Mutating a nanobody against a Streptomyces transcriptional regulator

The target, a transcriptional regulator from an unclassified Streptomyces, or possibly one domain of it: MPEHRPGRALATDEPGRIPALVSSCRLRLARLLAEMIPGARTLYVTLRGPAGAWPNPHGTAHDAAGRRIPLSRLQARTAARWTLRAFPEADWDQDHTFELRTGLLLRTPAPQAIASGGR

The starting nanobody, numbered sequentially along the chain: QVQLQESGGGLVQAGGSLRLSCAKSGRTSGILSMGWFRQAPGKEREFVAAIMWKSGIANYADSVKGRFTILRDKGMNTAYLQMNSLEPEDTAVYYCAALGWDPDTGDLAVFWGQGTQVTVSS

Predicted structure:
Amino acid sequence: MPEHRPGRALATDEPGRIPALVSSCRLRLARLLAEMIPGARTLYVTLRGPAGAWPNPHGTAHDAAGRRIPLSRLQARTAARWTLRAFPEADWDQDHTFELRTGLLLRTPAPQAIASGGR
Amino acid sequence: QVQLQESGGGLVQAGGSLRLSCAKSGRTSGILSMGWFRQAPGKEREFVAAIMWKSGIANYADSVKGRFTILRDKGMNTAYLQMNSLEPEDTAVYYCAALGWDPDTGDLAVFWGQGTQVTVSS
């Protein structure tokens, strides 16, 4: 039974179950991304991709030491699109970091990332 | 369900200016960005400018930086492209685009206008 969205029926009918189901899906996505990108701990997601491009979802992965893990162009776009879809309520005018161990999305103020600001 | 209507195109002499407008209607929630693309005869559609809808932060193609300015008016649900110092190479059909959530699928999608012709004569 594919869930029909765009939020109207779900937001009004079962609010308690919808938040719990959404949290489970976000954690499952985080685990999927961690498996697809060995060593990744965070995924930095932006709509302001490289140089002058139309806003295009782009992801950058980092390991536990804060080192960048290279991604193909397709991987970077796909990981970003999945994250955007999982967090449609986030303010995507701002960049965010998806923590792959917790499934939590944290706002990342430019020019510094939250992961680097305290460590 | 988002509908985009461009206006403001036309014929202008090199060195001149035009302002394009793109009004959006229909459901307006869920729009993340608006922008402009252009397509000259025999060429592929290319990016011109985009503006993030909430913040107003703009991005430009290198070929138009310093000459074109993208603006938005959230109250009027309208994006504008101010085009100054126009050159014959700017001749193209200009398309308004909006990035937002498709209400039927829930996916991120691009919505396109019908286009408006800009012709810059030498």

All structures and effects on binding described here were computed from predicted complexes rather than measured.

The first candidate combined L32→F, A97→P and G106→D, and was predicted to bind more weakly than the starting design, which remained the template. In CDR1, L32 had rested against target L47. In CDR3, A97 had lain against target W54, while G106 had no consistent partner. The mutant could not be placed reliably, so the added bulk, the proline and the new charge could not be judged separately.

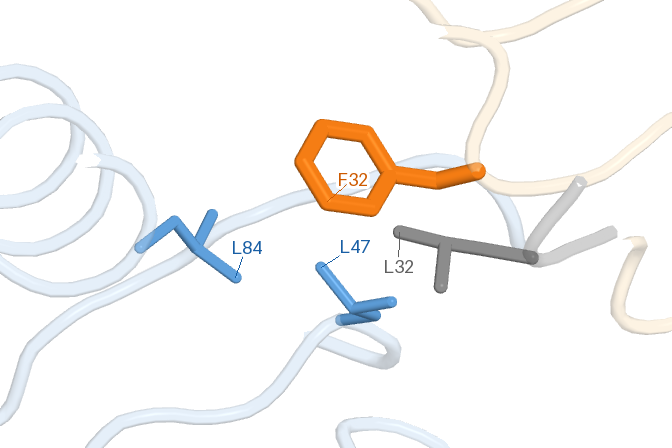
L32→F near target L47 and L84, with the old side chain gray, the new one orange and target residues blue, as in the other close-ups. Here and below, any dashes link polar atoms that lie close in one sampled model; the text follows the consensus of the predictions, so the two can differ.

L108→F, on its own, was computed to be unfavorable. This CDR3 leucine had only grazed target P57, R81 and L84. With phenylalanine the binding mode became uncertain, perhaps because a rigid ring fitted that space less readily than leucine.

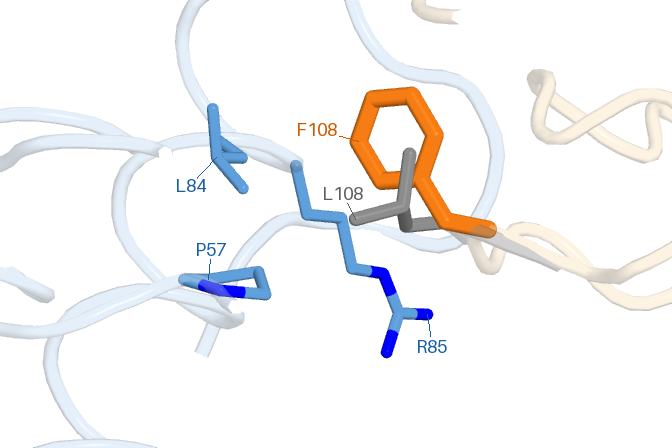
L108→F with target P57, L84 and R85.

With G35→F in CDR1, predicted affinity was much lower. The glycine had been just within reach of target W54, and the mutant gave no dependable complex. My reading is that the absence of a side chain here left room for the target's indole.

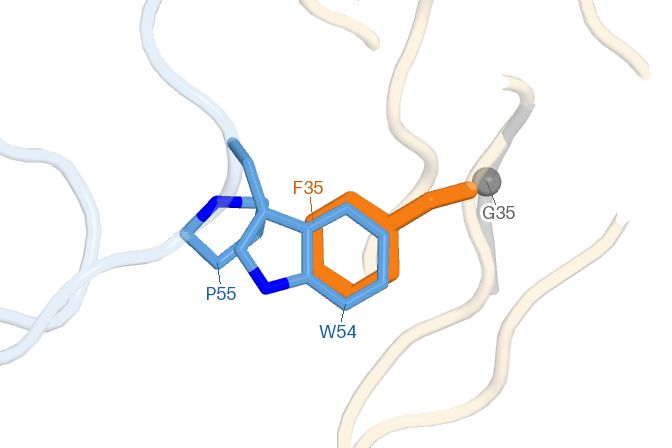
G35→F overlaid on the template's pose, beside target W54 and P55.

The CDR3 pair A97→N and L108→G was computed to be strongly unfavorable. It put a polar amide where alanine had met target W54 and removed the leucine near target P57, R81 and L84. Either could have cost nonpolar contact, but there was no trustworthy pose to distinguish them.

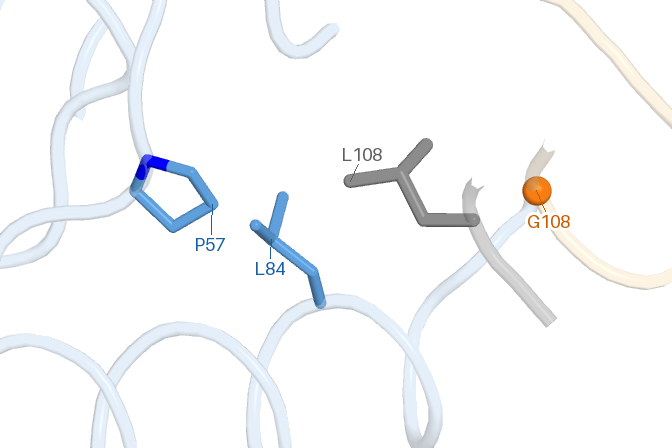
L108→G overlaid on the template's pose, near target P57 and L84.

A candidate carrying N59→Y and W101→V was predicted to bind far more weakly. N59 in CDR2 had brushed target A53, while W101 in CDR3 had spread across target L84, R85 and P88. Valine could hardly cover the same surface, though with the mutant's placement unresolved, the tyrosine may also have contributed.

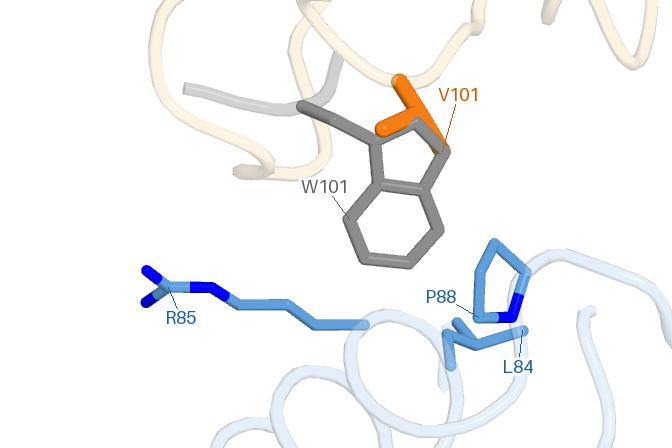
W101→V with target L84, R85 and P88.

S33→A and M52→W together gave a much higher predicted affinity, and this candidate became the template. In CDR2, M52 had contacted target L47, P55 and D93. The tryptophan kept L47 and P55 and reached R48 in place of D93, while the smaller residue at CDR1 position 33 eased away from target P55. Elsewhere, binder K54 gained a salt bridge to target D91, binder T105 gained a backbone hydrogen bond to target R85, and binder S55 stopped resting against target D93. A broad indole plausibly suited the leucine and proline surface, but neither mutation was tested alone.

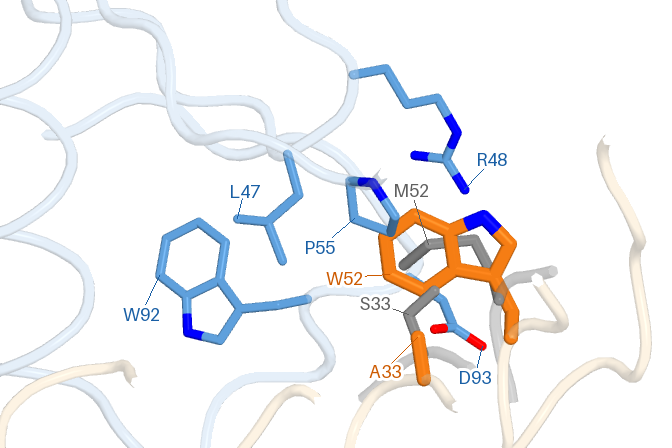
M52→W and S33→A among target L47, R48, P55, W92 and D93.

Next came three CDR3 mutations, D107→F, L108→I and V110→I, which were computed to be favorable and were all carried into the template. D107 had formed a salt bridge with target R85, whereas phenylalanine lay against target R81, W82 and R85. Arginines offer flat guanidinium groups and aliphatic stems as well as charge, which may explain why a ring was accommodated. Position 108 lost the backbone hydrogen bond to target R81 that it had in the preceding template, leaving isoleucine in glancing contact. I110 stayed against target W54, as valine had.

Binder W101 also shifted, trading nonpolar contact with target L84 and R85 for a hydrogen bond to the L84 backbone and contact with target W92. Binder W52 lost touch with target R48. The gain belonged to the set as a whole.

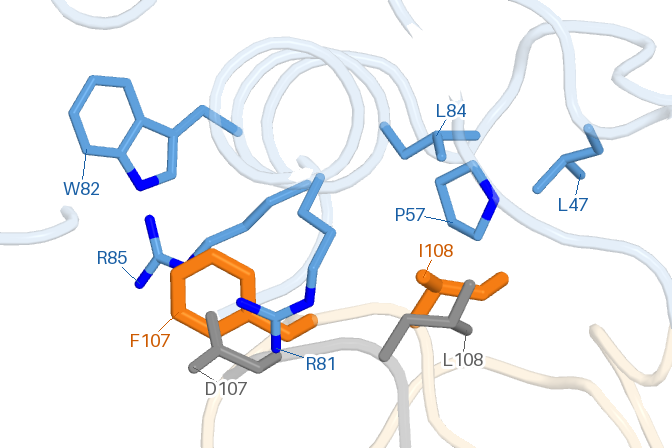
D107→F and L108→I with target L47, P57, R81, W82, L84 and R85.

Predicted affinity was far lower after the single CDR3 mutation T105→N. Threonine's backbone hydrogen bond to target R85 dwindled to a marginal contact. Binder L99 left target P55, and binder W101 returned to leaning on target L84, giving up its hydrogen bond there and its contact with target W92. I would infer that the β-branched threonine helped set the shape of the loop.

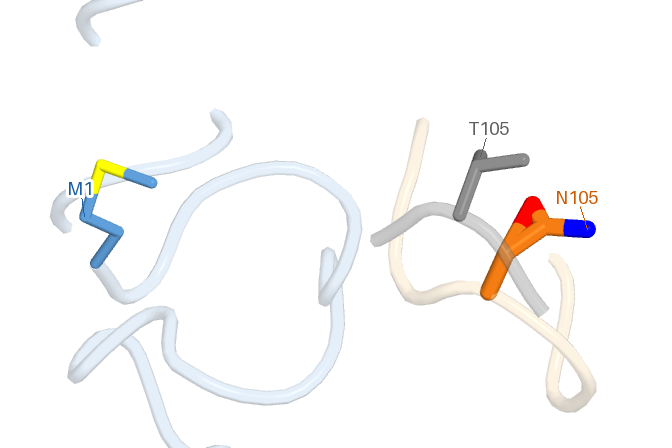
T105→N, with target M1 drawn.

N59→M was computed to be highly unfavorable. In this template, the CDR2 asparagine hydrogen-bonded to the backbone of target G52 and A53, and the methionine version had no well-defined pose. An amide suits exposed loop backbone, and a thioether probably could not stand in for it.

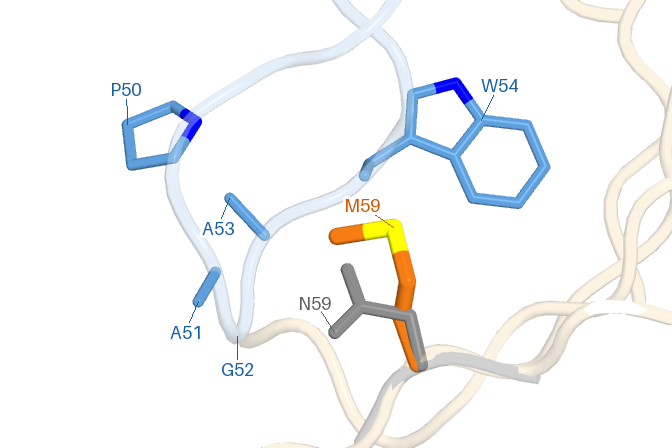
N59→M overlaid on the template's pose, along target P50, A51, G52, A53 and W54.

The candidate with A33→V, T105→N and F107→R was predicted to bind more weakly. Valine pressed more closely on target W54 and P55 than alanine had. Arginine retained contact with target R85 but lost R81 and W82, and brought its positive charge close to that of R85, a likely penalty. This time N105 kept the backbone hydrogen bond to target R85, so asparagine did not necessarily break it. Binder L99 and W101 nevertheless lost the same contacts as with T105→N alone. New contacts from binder W52 to target R48 and binder N59 to target A51 evidently did not compensate.

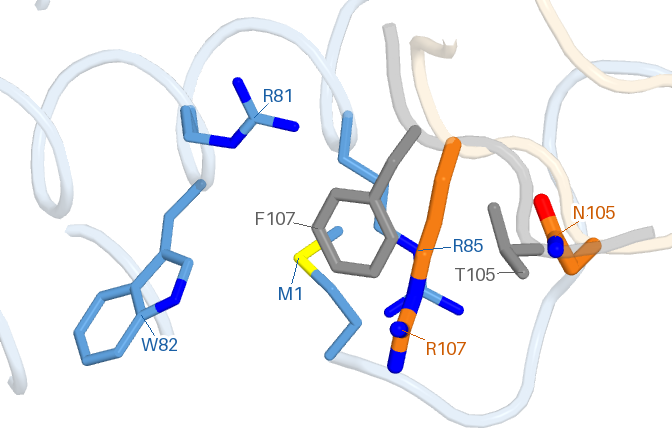
F107→R and T105→N with target M1, R81, W82 and R85.

For A33→L, S55→G and F107→M, predicted affinity was much lower. A33 had only skimmed target W54 and P55, and S55 in CDR2 was by then at the fringe of target D93, while F107 covered target R81, W82 and R85. Crowding at 33 and loss of the ring at 107 were both plausible causes, but the complex was too uncertain to tell.

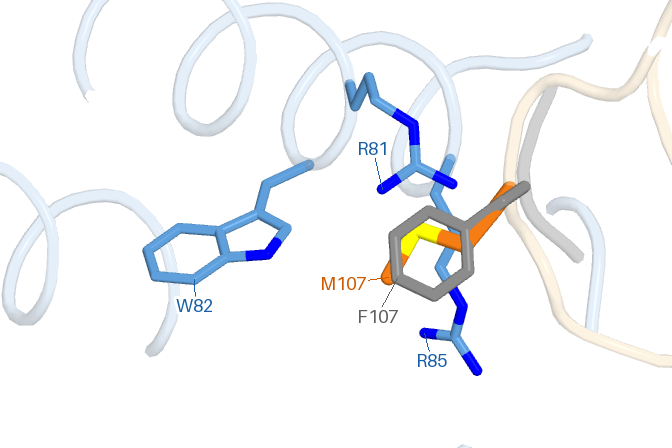
F107→M overlaid on the template's pose, against target R81, W82 and R85.

M34→V in CDR1 with A98→L in CDR3 was computed to be very unfavorable. Both original residues had minimal contact with target W54, and no reliable complex emerged, so the contacts did not explain the size of the loss. These positions usually face into the nanobody fold, and the mutations may have disturbed the support for its loops.

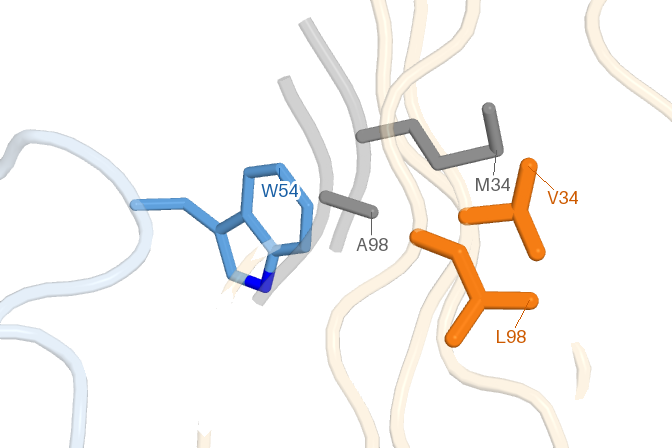
M34→V and A98→L near target W54.

Combining A33→W with T105→Y gave a candidate predicted to bind much more weakly. Large aromatics replaced the alanine beside target W54 and P55 and the threonine whose backbone bonded to target R85. The mutant's position was unresolved, and either ring might have been too large for its site.

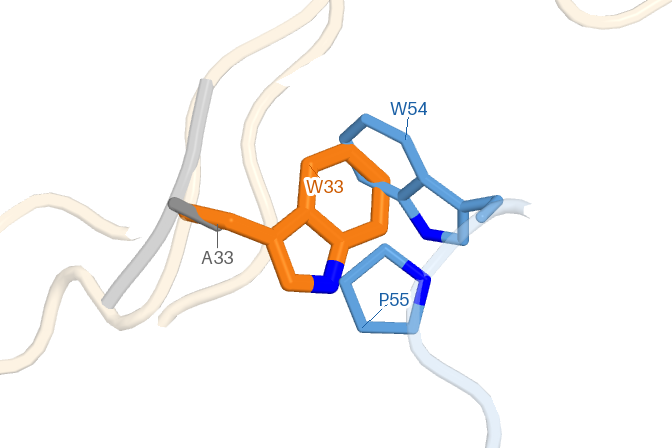
A33→W overlaid on the template's pose, beside target W54 and P55.

T105→I, F107→D and I110→V together left predicted affinity far lower. Isoleucine made no steady contact where threonine had bonded to target R85, suggesting that β-branching alone might not suffice. Aspartate formed a salt bridge with target R81 in place of the ring's broad coverage, and valine drew back from target W54. Binder W52 lost target L47, and binder F47 and N59 lost target G52. Binder A33, K54 and S55 gained contacts with target P55, D91 and D93, respectively, but even with these and the salt bridge the set did not make up its losses.

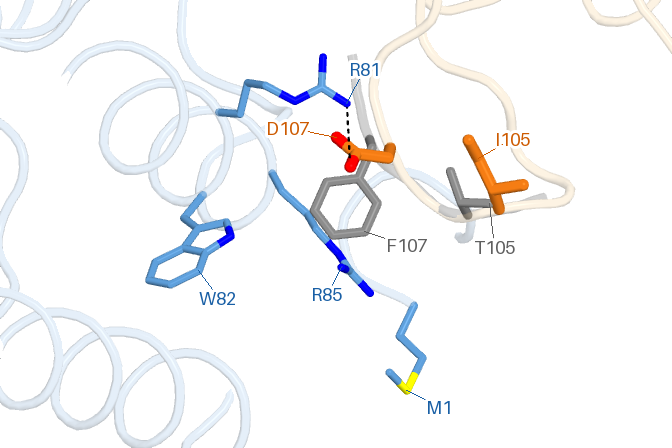
F107→D and T105→I with target M1, R81, W82 and R85.

The CDR3 mutations A97→F and L99→D were computed to be markedly unfavorable. Both original residues had lain against target W54, with L99 also meeting target P55. The mutant had no credible pose. A ring at 97 could have crowded the tryptophan, and a carboxylate at 99 would be costly to bury on that nonpolar surface.

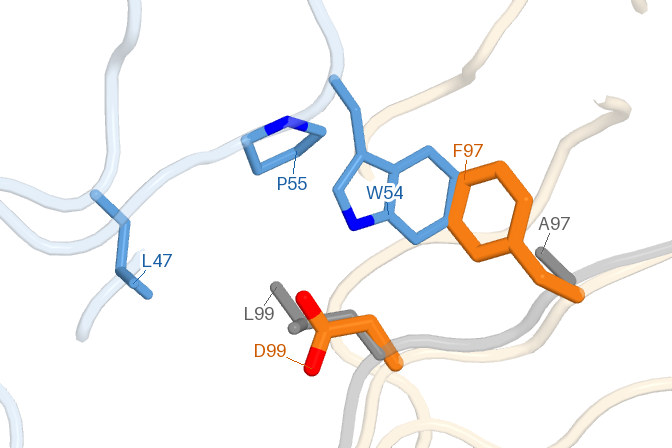
L99→D and A97→F overlaid on the template's pose, with target L47, W54 and P55.

With I108→L, which restored the starting residue, the nanobody was predicted to bind more tightly, and the mutation was kept. Isoleucine had only grazed target P57, R81 and L84, whereas leucine now settled against target L47 and L84. Binder W52 regained target R48, although binder F47 and N59 lost their contacts with target G52. Branching one carbon farther from the backbone apparently gave a better fit in this setting. It also suggested that the earlier CDR3 triple had gained despite its L108→I.

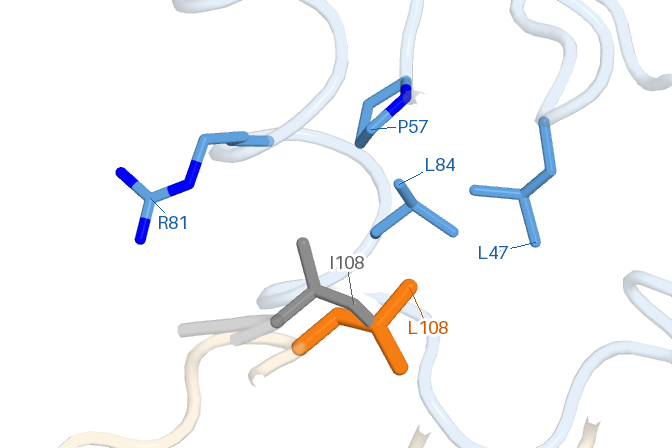
I108→L among target L47, P57, R81 and L84.

That candidate was the best overall, with a confidently modelled interface and a predicted affinity far higher than the starting design's. It retained S33→A, M52→W, D107→F and V110→I.

Its sequence: QVQLQESGGGLVQAGGSLRLSCAKSGRTSGILAMGWFRQAPGKEREFVAAIWWKSGIANYADSVKGRFTILRDKGMNTAYLQMNSLEPEDTAVYYCAALGWDPDTGFLAIFWGQGTQVTVSS

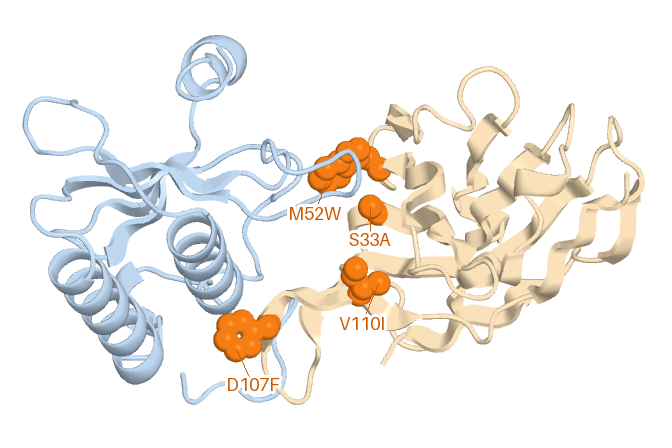
The whole final complex, with the target pale blue, the binder pale orange and side chains that differ from the start as orange spheres.

For this target, the predictions favor a nonpolar cradle around its loop residues W54 and P55. Binder framework residues F37 and F47, together with A50, A97, L99 and I110, surround that tryptophan, and binder W52 covers target L47, R48 and P55. Small residues appear to suit binder positions 33, 35 and 97, although only 35 was tested alone. Along the target's R81 to R85 helix and the adjoining loop, the favored arrangement has tryptophan at binder position 101, threonine at 105, phenylalanine at 107, and leucine rather than isoleucine or phenylalanine at 108. Polar contacts complete the site, with binder N59 bonding to the backbone of target A53 and binder K54 pairing with target D91.

The predictions argue against adding bulk or charge to the cradle, replacing the amide at binder position 59 with a hydrophobic side chain, or disturbing binder T105. They also lean toward covering the target's arginines with a ring at 107 rather than placing either charge there, though that preference rests on candidates with several mutations at once.